A lysine on one helix of the target met both the framework and CDR3 of the starting nanobody, hydrogen bonding to a tyrosine while lying against a phenylalanine. The target was the AbiEi antitoxin C-terminal domain-containing protein from Bacteroides cellulosilyticus.

Target sequence: MEDSISGKIRRRITKGRLGKIYFAKDFTDFGNDELINKALFRLEQNKVLVRLSHGIYLYPVIDKQLGLLYPAPDKIAKAIAKRDNARIIPTGSHAMNLLGLSTQVPMNVVYLTDGSPRKVNIGKRKILFKKTSPRNFEYKGKVIPLVVSALKEIGKENVSPDQMKQLEQILSQSEEKKILLNDANHAPAWIKKTILPLINKL

Starting nanobody: QVQLVESGGGLVQSGDSLRLSCTASGRIFIFMILGWYRQAPGKRRELVADIAFGGDTNYADSVKGRFTISRDNTKDTVYLQMNSLKPEDTAVYYCNAFNFLSSKEYWGKGTQVTVSS

A model of the two together, with the target as the first chain:
Amino acid sequence: MEDSISGKIRRRITKGRLGKIYFAKDFTDFGNDELINKALFRLEQNKVLVRLSHGIYLYPVIDKQLGLLYPAPDKIAKAIAKRDNARIIPTGSHAMNLLGLSTQVPMNVVYLTDGSPRKVNIGKRKILFKKTSPRNFEYKGKVIPLVVSALKEIGKENVSPDQMKQLEQILSQSEEKKILLNDANHAPAWIKKTILPLINKL
Amino acid sequence: QVQLVESGGGLVQSGDSLRLSCTASGRIFIFMILGWYRQAPGKRRELVADIAFGGDTNYADSVKGRFTISRDNTKDTVYLQMNSLKPEDTAVYYCNAFNFLSSKEYWGKGTQVTVSS
Repeated sequence: MEDSISGKIRRRITKGRLGKIYFAKDFTDFGNDELINKALFRLEQNKVLVRLSHGIYLYPVIDKQLGLLYPAPDKIAKAIAKRDNARIIPTGSHAMNLLGLSTQVPMNVVYLTDGSPRKVNIGKRKILFKKTSPRNFEYKGKVIPLVVSALKEIGKENVSPDQMKQLEQILSQSEEKKILLNDANHAPAWIKKTILPLINKL
Repeated sequence: QVQLVESGGGLVQSGDSLRLSCTASGRIFIFMILGWYRQAPGKRRELVADIAFGGDTNYADSVKGRFTISRDNTKDTVYLQMNSLKPEDTAVYYCNAFNFLSSKEYWGKGTQVTVSS
């Protein structure tokens, strides 16, 4: 393989697993941004990489018989959030499904973000990052904001007994009681009322 | 700390079925995406299938309709049912767990699947 920038990039990614997400920033040791972007464009044109969004690439299965679909949307979303130095919270029906509060799998996977809004195509599905109020990221832990997002989708009068049991399991397996109590106090009033008895049992 | 142990591999003939299982030491956290990867001789490790707690699944195109991933969260176990096996499916199969909250990733040691013609 030639010692071109695209050759160096190809060699680095061949040490990783197929389906890994790469960013242009992963290769800045090989050259300046212009040279790196040209090399990545060449690799995309040669079908070595699949472009998911500006500056974000998937290393797919090369053998068409082994065809590789995308990594789980949550893995892609976490990789993008890390690159953006942003926080994300799954929301809507995705939040419900992720927590086992619904069996319906949404086509569009929606996240709230404190970074840039984005739309990323992953086959027939989309990942949508929607900018939200900084207040949604003022929690100390990570579990209660996710629970809040799911409960907002379910709705105040629609939380079933089975969903309450699942919420208890989520809270019991997640974070220290002190953190859960602190974060419950930042939740909307009806959500706090719903989950605080569950947290107190812990 | 999560440790993953695969089982169920072996030598089979083309057209046969195998079921792989992967058991976590301790509890599988509800926030984990569980998956199977494989690595054939001289090839790179590649995603085969993964599954989120709520049942959202992804499959490589080459295994769609033949392989089924499932999870039993009460036993901390993920399964890969592999039907209509082909010699191309010969590989070491690795269990993977990704914790969405911590972004920590865990790998098993792998189990060999060999499909003869």

Every structure and binding outcome here was computed rather than measured. Numbering is sequential along each chain, without an antibody scheme, and all substitutions were in the binder.

## Candidate 1

Following F53N/G54S, the complex showed greatly impaired predicted binding. In CDR2, F53 had rested against target L99, G100 and Q166, and the G54 backbone had hydrogen bonded to target N97. The candidate could not be placed reliably, leaving the cause open.

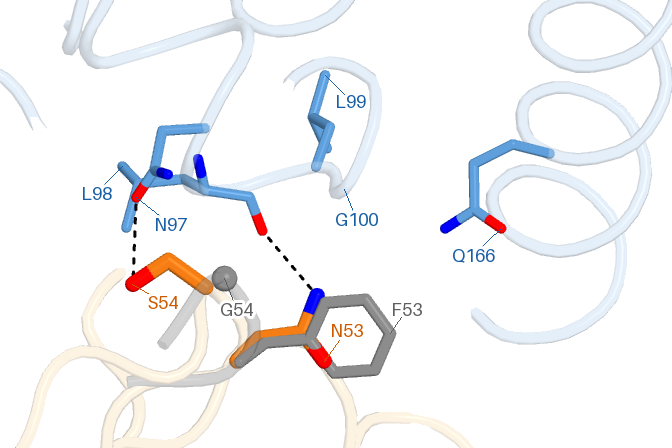
F53N/G54S near target N97, L99 and Q166, with old side chains gray, new ones orange and target residues blue. The close-ups each come from a single predicted structure, whose polar contacts are dashed; the text goes by what most predictions agree on, which may be fewer bonds.

## Candidate 2

D50G/G55Q seemed to leave predicted affinity intact. Binder D50 and G55 had only grazed target A72 and V105, and neither replacement made a lasting contact. The starting design remained the current lead.

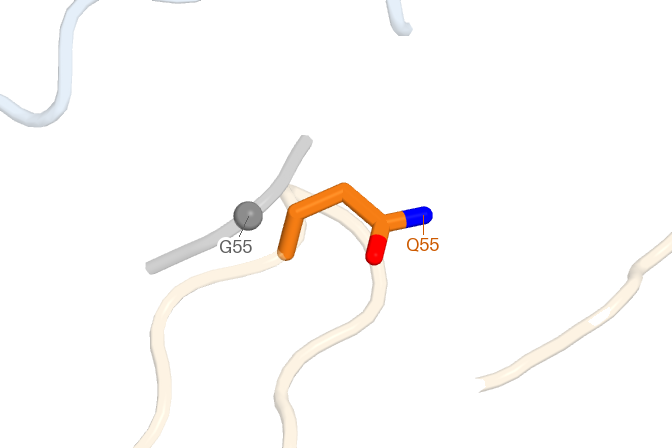
G55Q, with no target residue near enough to draw.

## Candidate 3

Next came I28S/F53N/N58Q, which enhanced modelled binding and became the current lead. Binder I28 had lacked a steady partner, whereas S28 hydrogen bonded to target Q173, and neighboring binder R27 gained a salt bridge to target E175. Binder N53 kept contact with target L99, and its amide bonded to the target L98 backbone. Position 58 stayed peripheral. The new polar pairings plausibly helped, though no substitution was isolated.

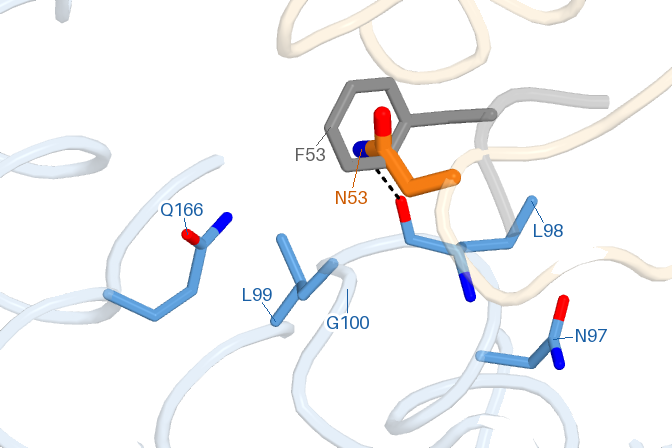
F53N beside target L98, L99 and Q166.

## Candidate 4

The predicted outcome of I30P/F98V/L101W was a large loss of binding. Binder I30 had lain against target Q169, I170 and Q173, binder F98 against target D74 and K75, and binder L101 against target K142. Proline restricts the backbone, valine shortens reach and tryptophan adds bulk, but no trustworthy pose showed which mattered.

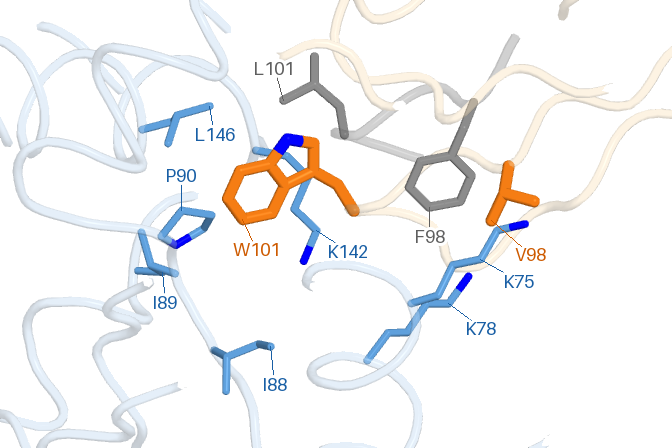
L101W/F98V near target K75, K78, K142 and L146.

## Candidate 5

For D56T/T57A/S102T, the prediction was essentially unchanged affinity, and the current lead stayed. Binder T56 gave up aspartate's salt bridge to target R125 but still touched target V105, suggesting that the charge was dispensable. Positions 57 and 102 made little or no contact.

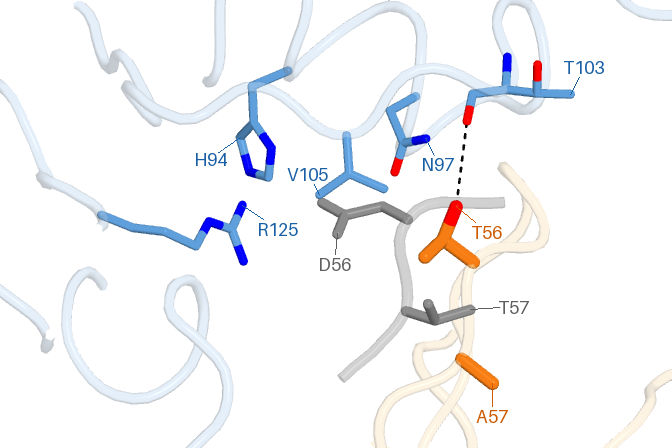
D56T/T57A near target N97, V105 and R125.

## Candidate 6

Following D56Y/F98Y/L101M, modelled binding was severely impaired. Yet binder Y56 hydrogen bonded to target R125, replacing the salt bridge, binder Y98 bonded to target D74, and binder M101 reached target V143 and L146. Although binder I30 lost target Q173, the contacts did not explain so large a decline.

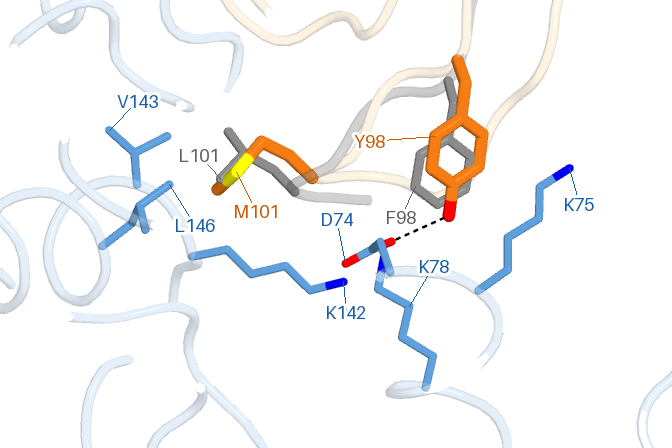
L101M/F98Y beside target D74, K75, K142 and V143.

## Candidate 7

I30G/L101K/E105Q seemed to diminish predicted affinity sharply, and no dependable pose emerged. Glycine removed the side chain that had rested on target I170, and glutamine removed the charge paired with target K75. The new lysine may also have repelled target K142.

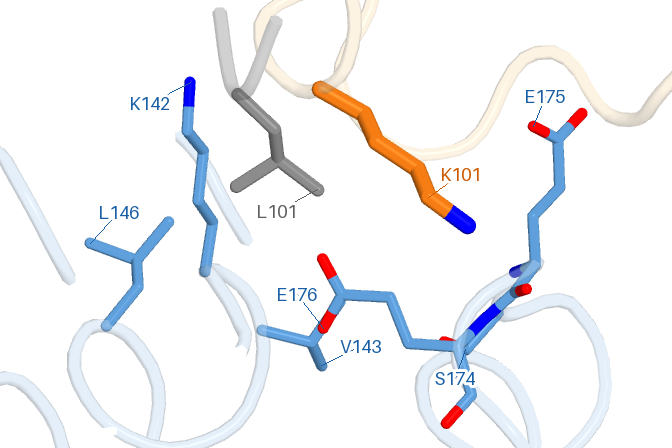
L101K, laid onto the earlier design's pose, near target K142, V143 and E175.

## Candidate 8

With G54N/Q58N/F100Y, computed binding was greatly diminished, and the pose was uncertain. Binder G54 had held target N97 through backbone hydrogen bonds, while Q58 was marginal. Binder F100 had sat among target L98, L99 and L146, where a tyrosine hydroxyl might be costly to bury.

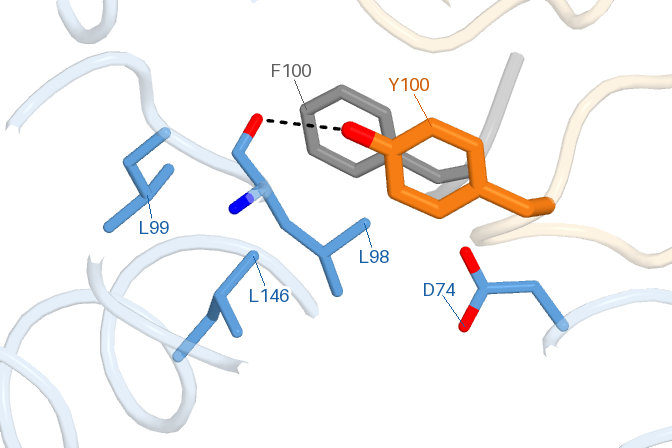
F100Y among target D74, L98, L99 and L146.

## Candidate 9

The modelled outcome of S28N/I33V/D56I was a steep loss of binding. Binder N28 lacked serine's hydrogen bond to target Q173, and the shorter V33 no longer reached target D74 and L98. Binder I56 kept only target V105, and binder R27 parted from target E175. A loosened CDR1 probably contributed.

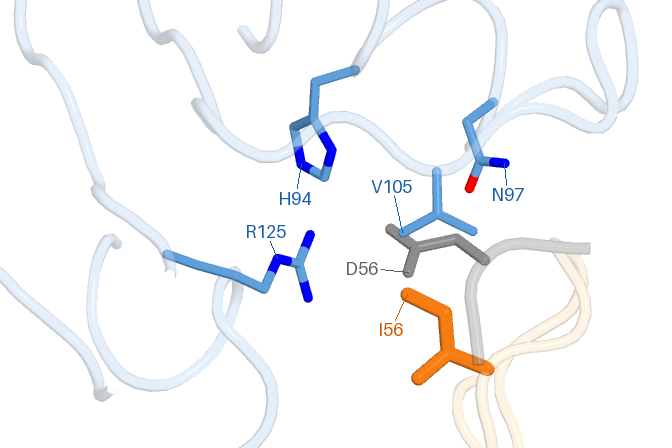
D56I near target N97, V105 and R125.

## Candidate 10

For A52I/G54N/F100W, the prediction was a large loss of affinity, without a reliable pose. Every side chain grew: two beside target N97 and one against target L98, L99 and L146. Crowding was a possible cause.

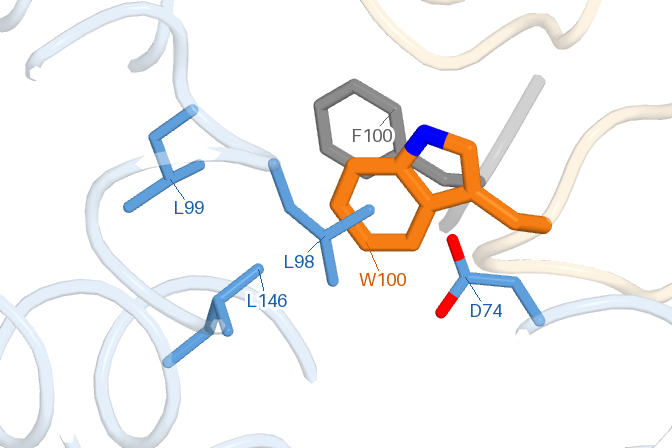
F100W among target D74, L98, L99 and L146.

## Candidate 11

Following N53D/G54R/G55R, the complex showed impaired predicted binding. Binder D53 bonded to target N97 instead of the L98 backbone, R54 lost glycine's backbone bonds to target N97, and R55 merely brushed the target. The added charges found no salt bridges in compensation.

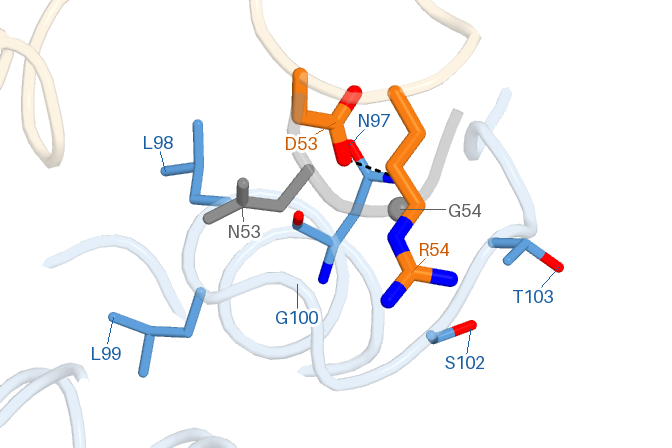
N53D/G54R beside target N97, L98 and T103.

## Candidate 12

D56G/S103L/E105R seemed to diminish computed affinity. Binder L103 gained packing against target K78, and the charge reversal at 105 moved its salt bridge from target K75 to D74. However, binder G56 scarcely reached target V105, and the bridges to target R125 and E175 disappeared, perhaps outweighing the gains.

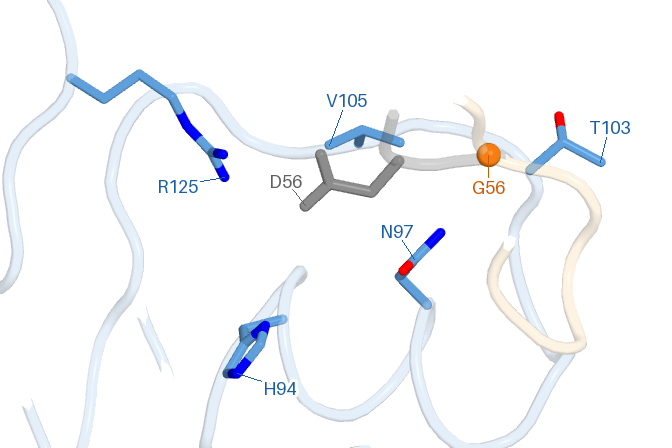
D56G near target N97, V105 and R125.

## Candidate 13

A52V/D56T/S103G enhanced predicted binding and became the current lead. Binder T56 again touched target V105 without bridging to target R125, and binder F98 gained target K78. Binder V52 and G103 remained marginal contacts. Since D56T had also appeared in a neutral candidate, these two may have helped through loop shape, though the contacts did not settle it.

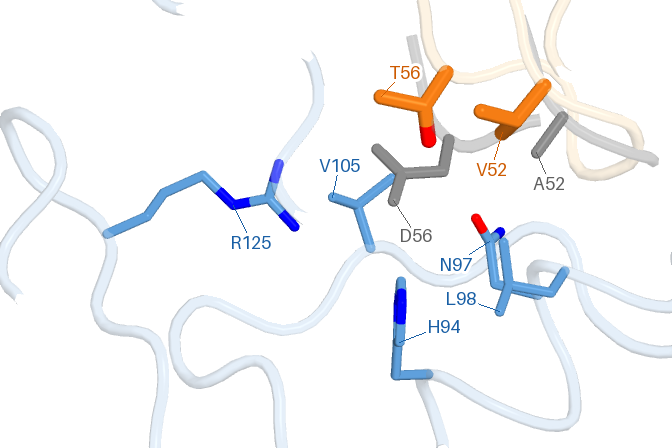
D56T/A52V near target N97, L98 and V105.

## Candidate 14

The predicted outcome of N53D/G54A was a large loss of binding. Binder D53, lacking asparagine's side-chain donor, lost the bond to the target L98 backbone. Binder A54 touched target N97 but did not keep glycine's hydrogen bond. Farther away, CDR1 lost its polar links to target Q173 and E175.

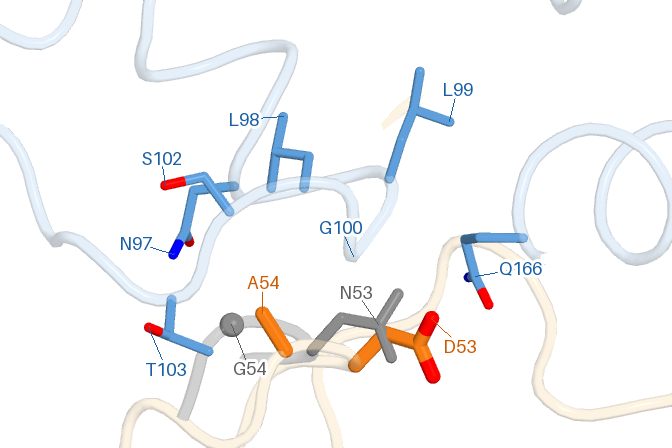
G54A/N53D beside target N97, L98 and L99.

## Candidate 15

For G54S/T57A, the prediction was a gain of affinity, making this the current lead. Binder S54 both hydrogen bonded to and nestled against target N97, while A57 had no steady partner, so serine was the likelier contributor. The binder's N53/S54 pair had fared badly in candidate 1, suggesting that its value depended on the surrounding sequence.

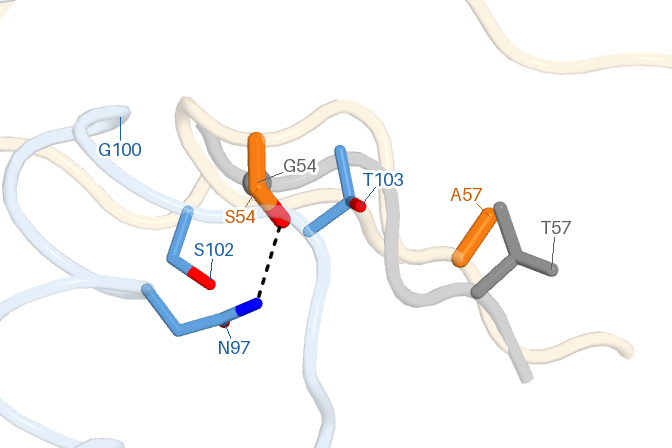
G54S/T57A near target N97, S102 and T103.

## Candidate 16

Following I30V/N53F/F98W, modelled binding was badly impaired. The shorter binder V30 only skimmed target I170 and Q173, and binder S28 lost target Q173. Restoring binder F53 traded the target L98 backbone bond for contact with target Q166. Binder W98 gained no new partners despite its larger ring.

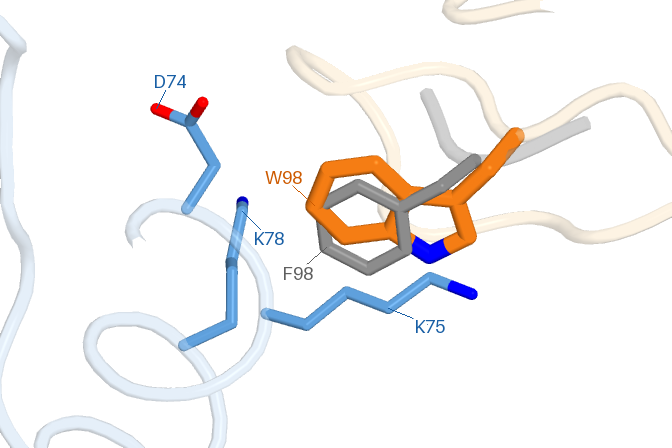
F98W against target D74, K75 and K78.

## Candidate 17

R27Q/F31Y/F100T seemed to diminish predicted affinity greatly. Binder Q27 still touched target E175 but could not form a salt bridge. The small, polar binder T100 left target L98 and L146 for D74 and K78. A new hydrogen bond from binder Y31 to the target I170 backbone apparently did not compensate.

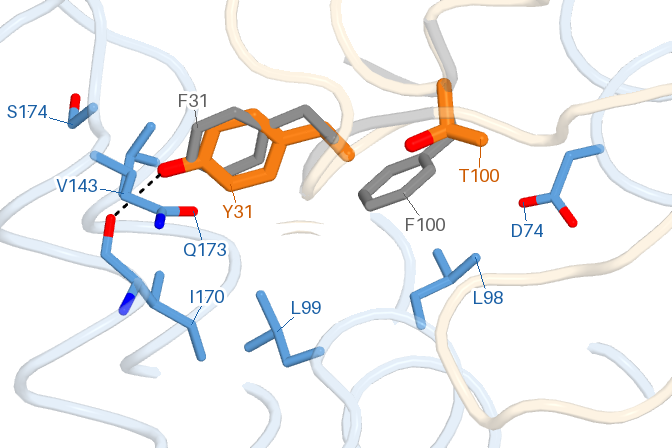
F31Y/F100T near target D74, L98, V143 and I170.

## The resulting design

Candidate 15 was best overall, with far better predicted binding than the start. It carried I28S/A52V/F53N/G54S/D56T/T57A/N58Q/S103G.

Final sequence: QVQLVESGGGLVQSGDSLRLSCTASGRSFIFMILGWYRQAPGKRRELVADIVNSGTAQYADSVKGRFTISRDNTKDTVYLQMNSLKPEDTAVYYCNAFNFLSGKEYWGKGTQVTVSS

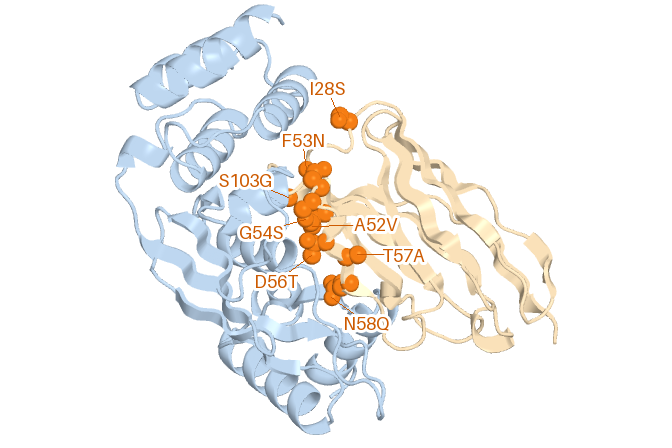
The final complex, with the target pale blue, the binder pale orange and side chains differing from the start as orange spheres.

## What this target wanted

In CDR1, the predictions favored a positive R27 facing target E175, a small polar S28 at target Q173, and hydrophobic I30, F31 and I33. In CDR2, they favored compact, neutral hydrogen bonding side chains, N53, S54 and T56, along target N97, L98 and V105, at least alongside the other retained substitutions.

In CDR3, they favored F98 against target D74, K75 and K78, binder F100 on target L98 and L146, binder L101 beside target K142, and an acidic binder E105 paired with target R17 and K75. Framework Y37 and R44 supplied further hydrogen bonds but were never varied.

Because substitutions came in groups, individual blame remained uncertain. Still, the predictions disfavored every candidate that replaced binder I30, F98, F100, L101 or E105, put aspartate at 53, or put asparagine, arginine or alanine at 54.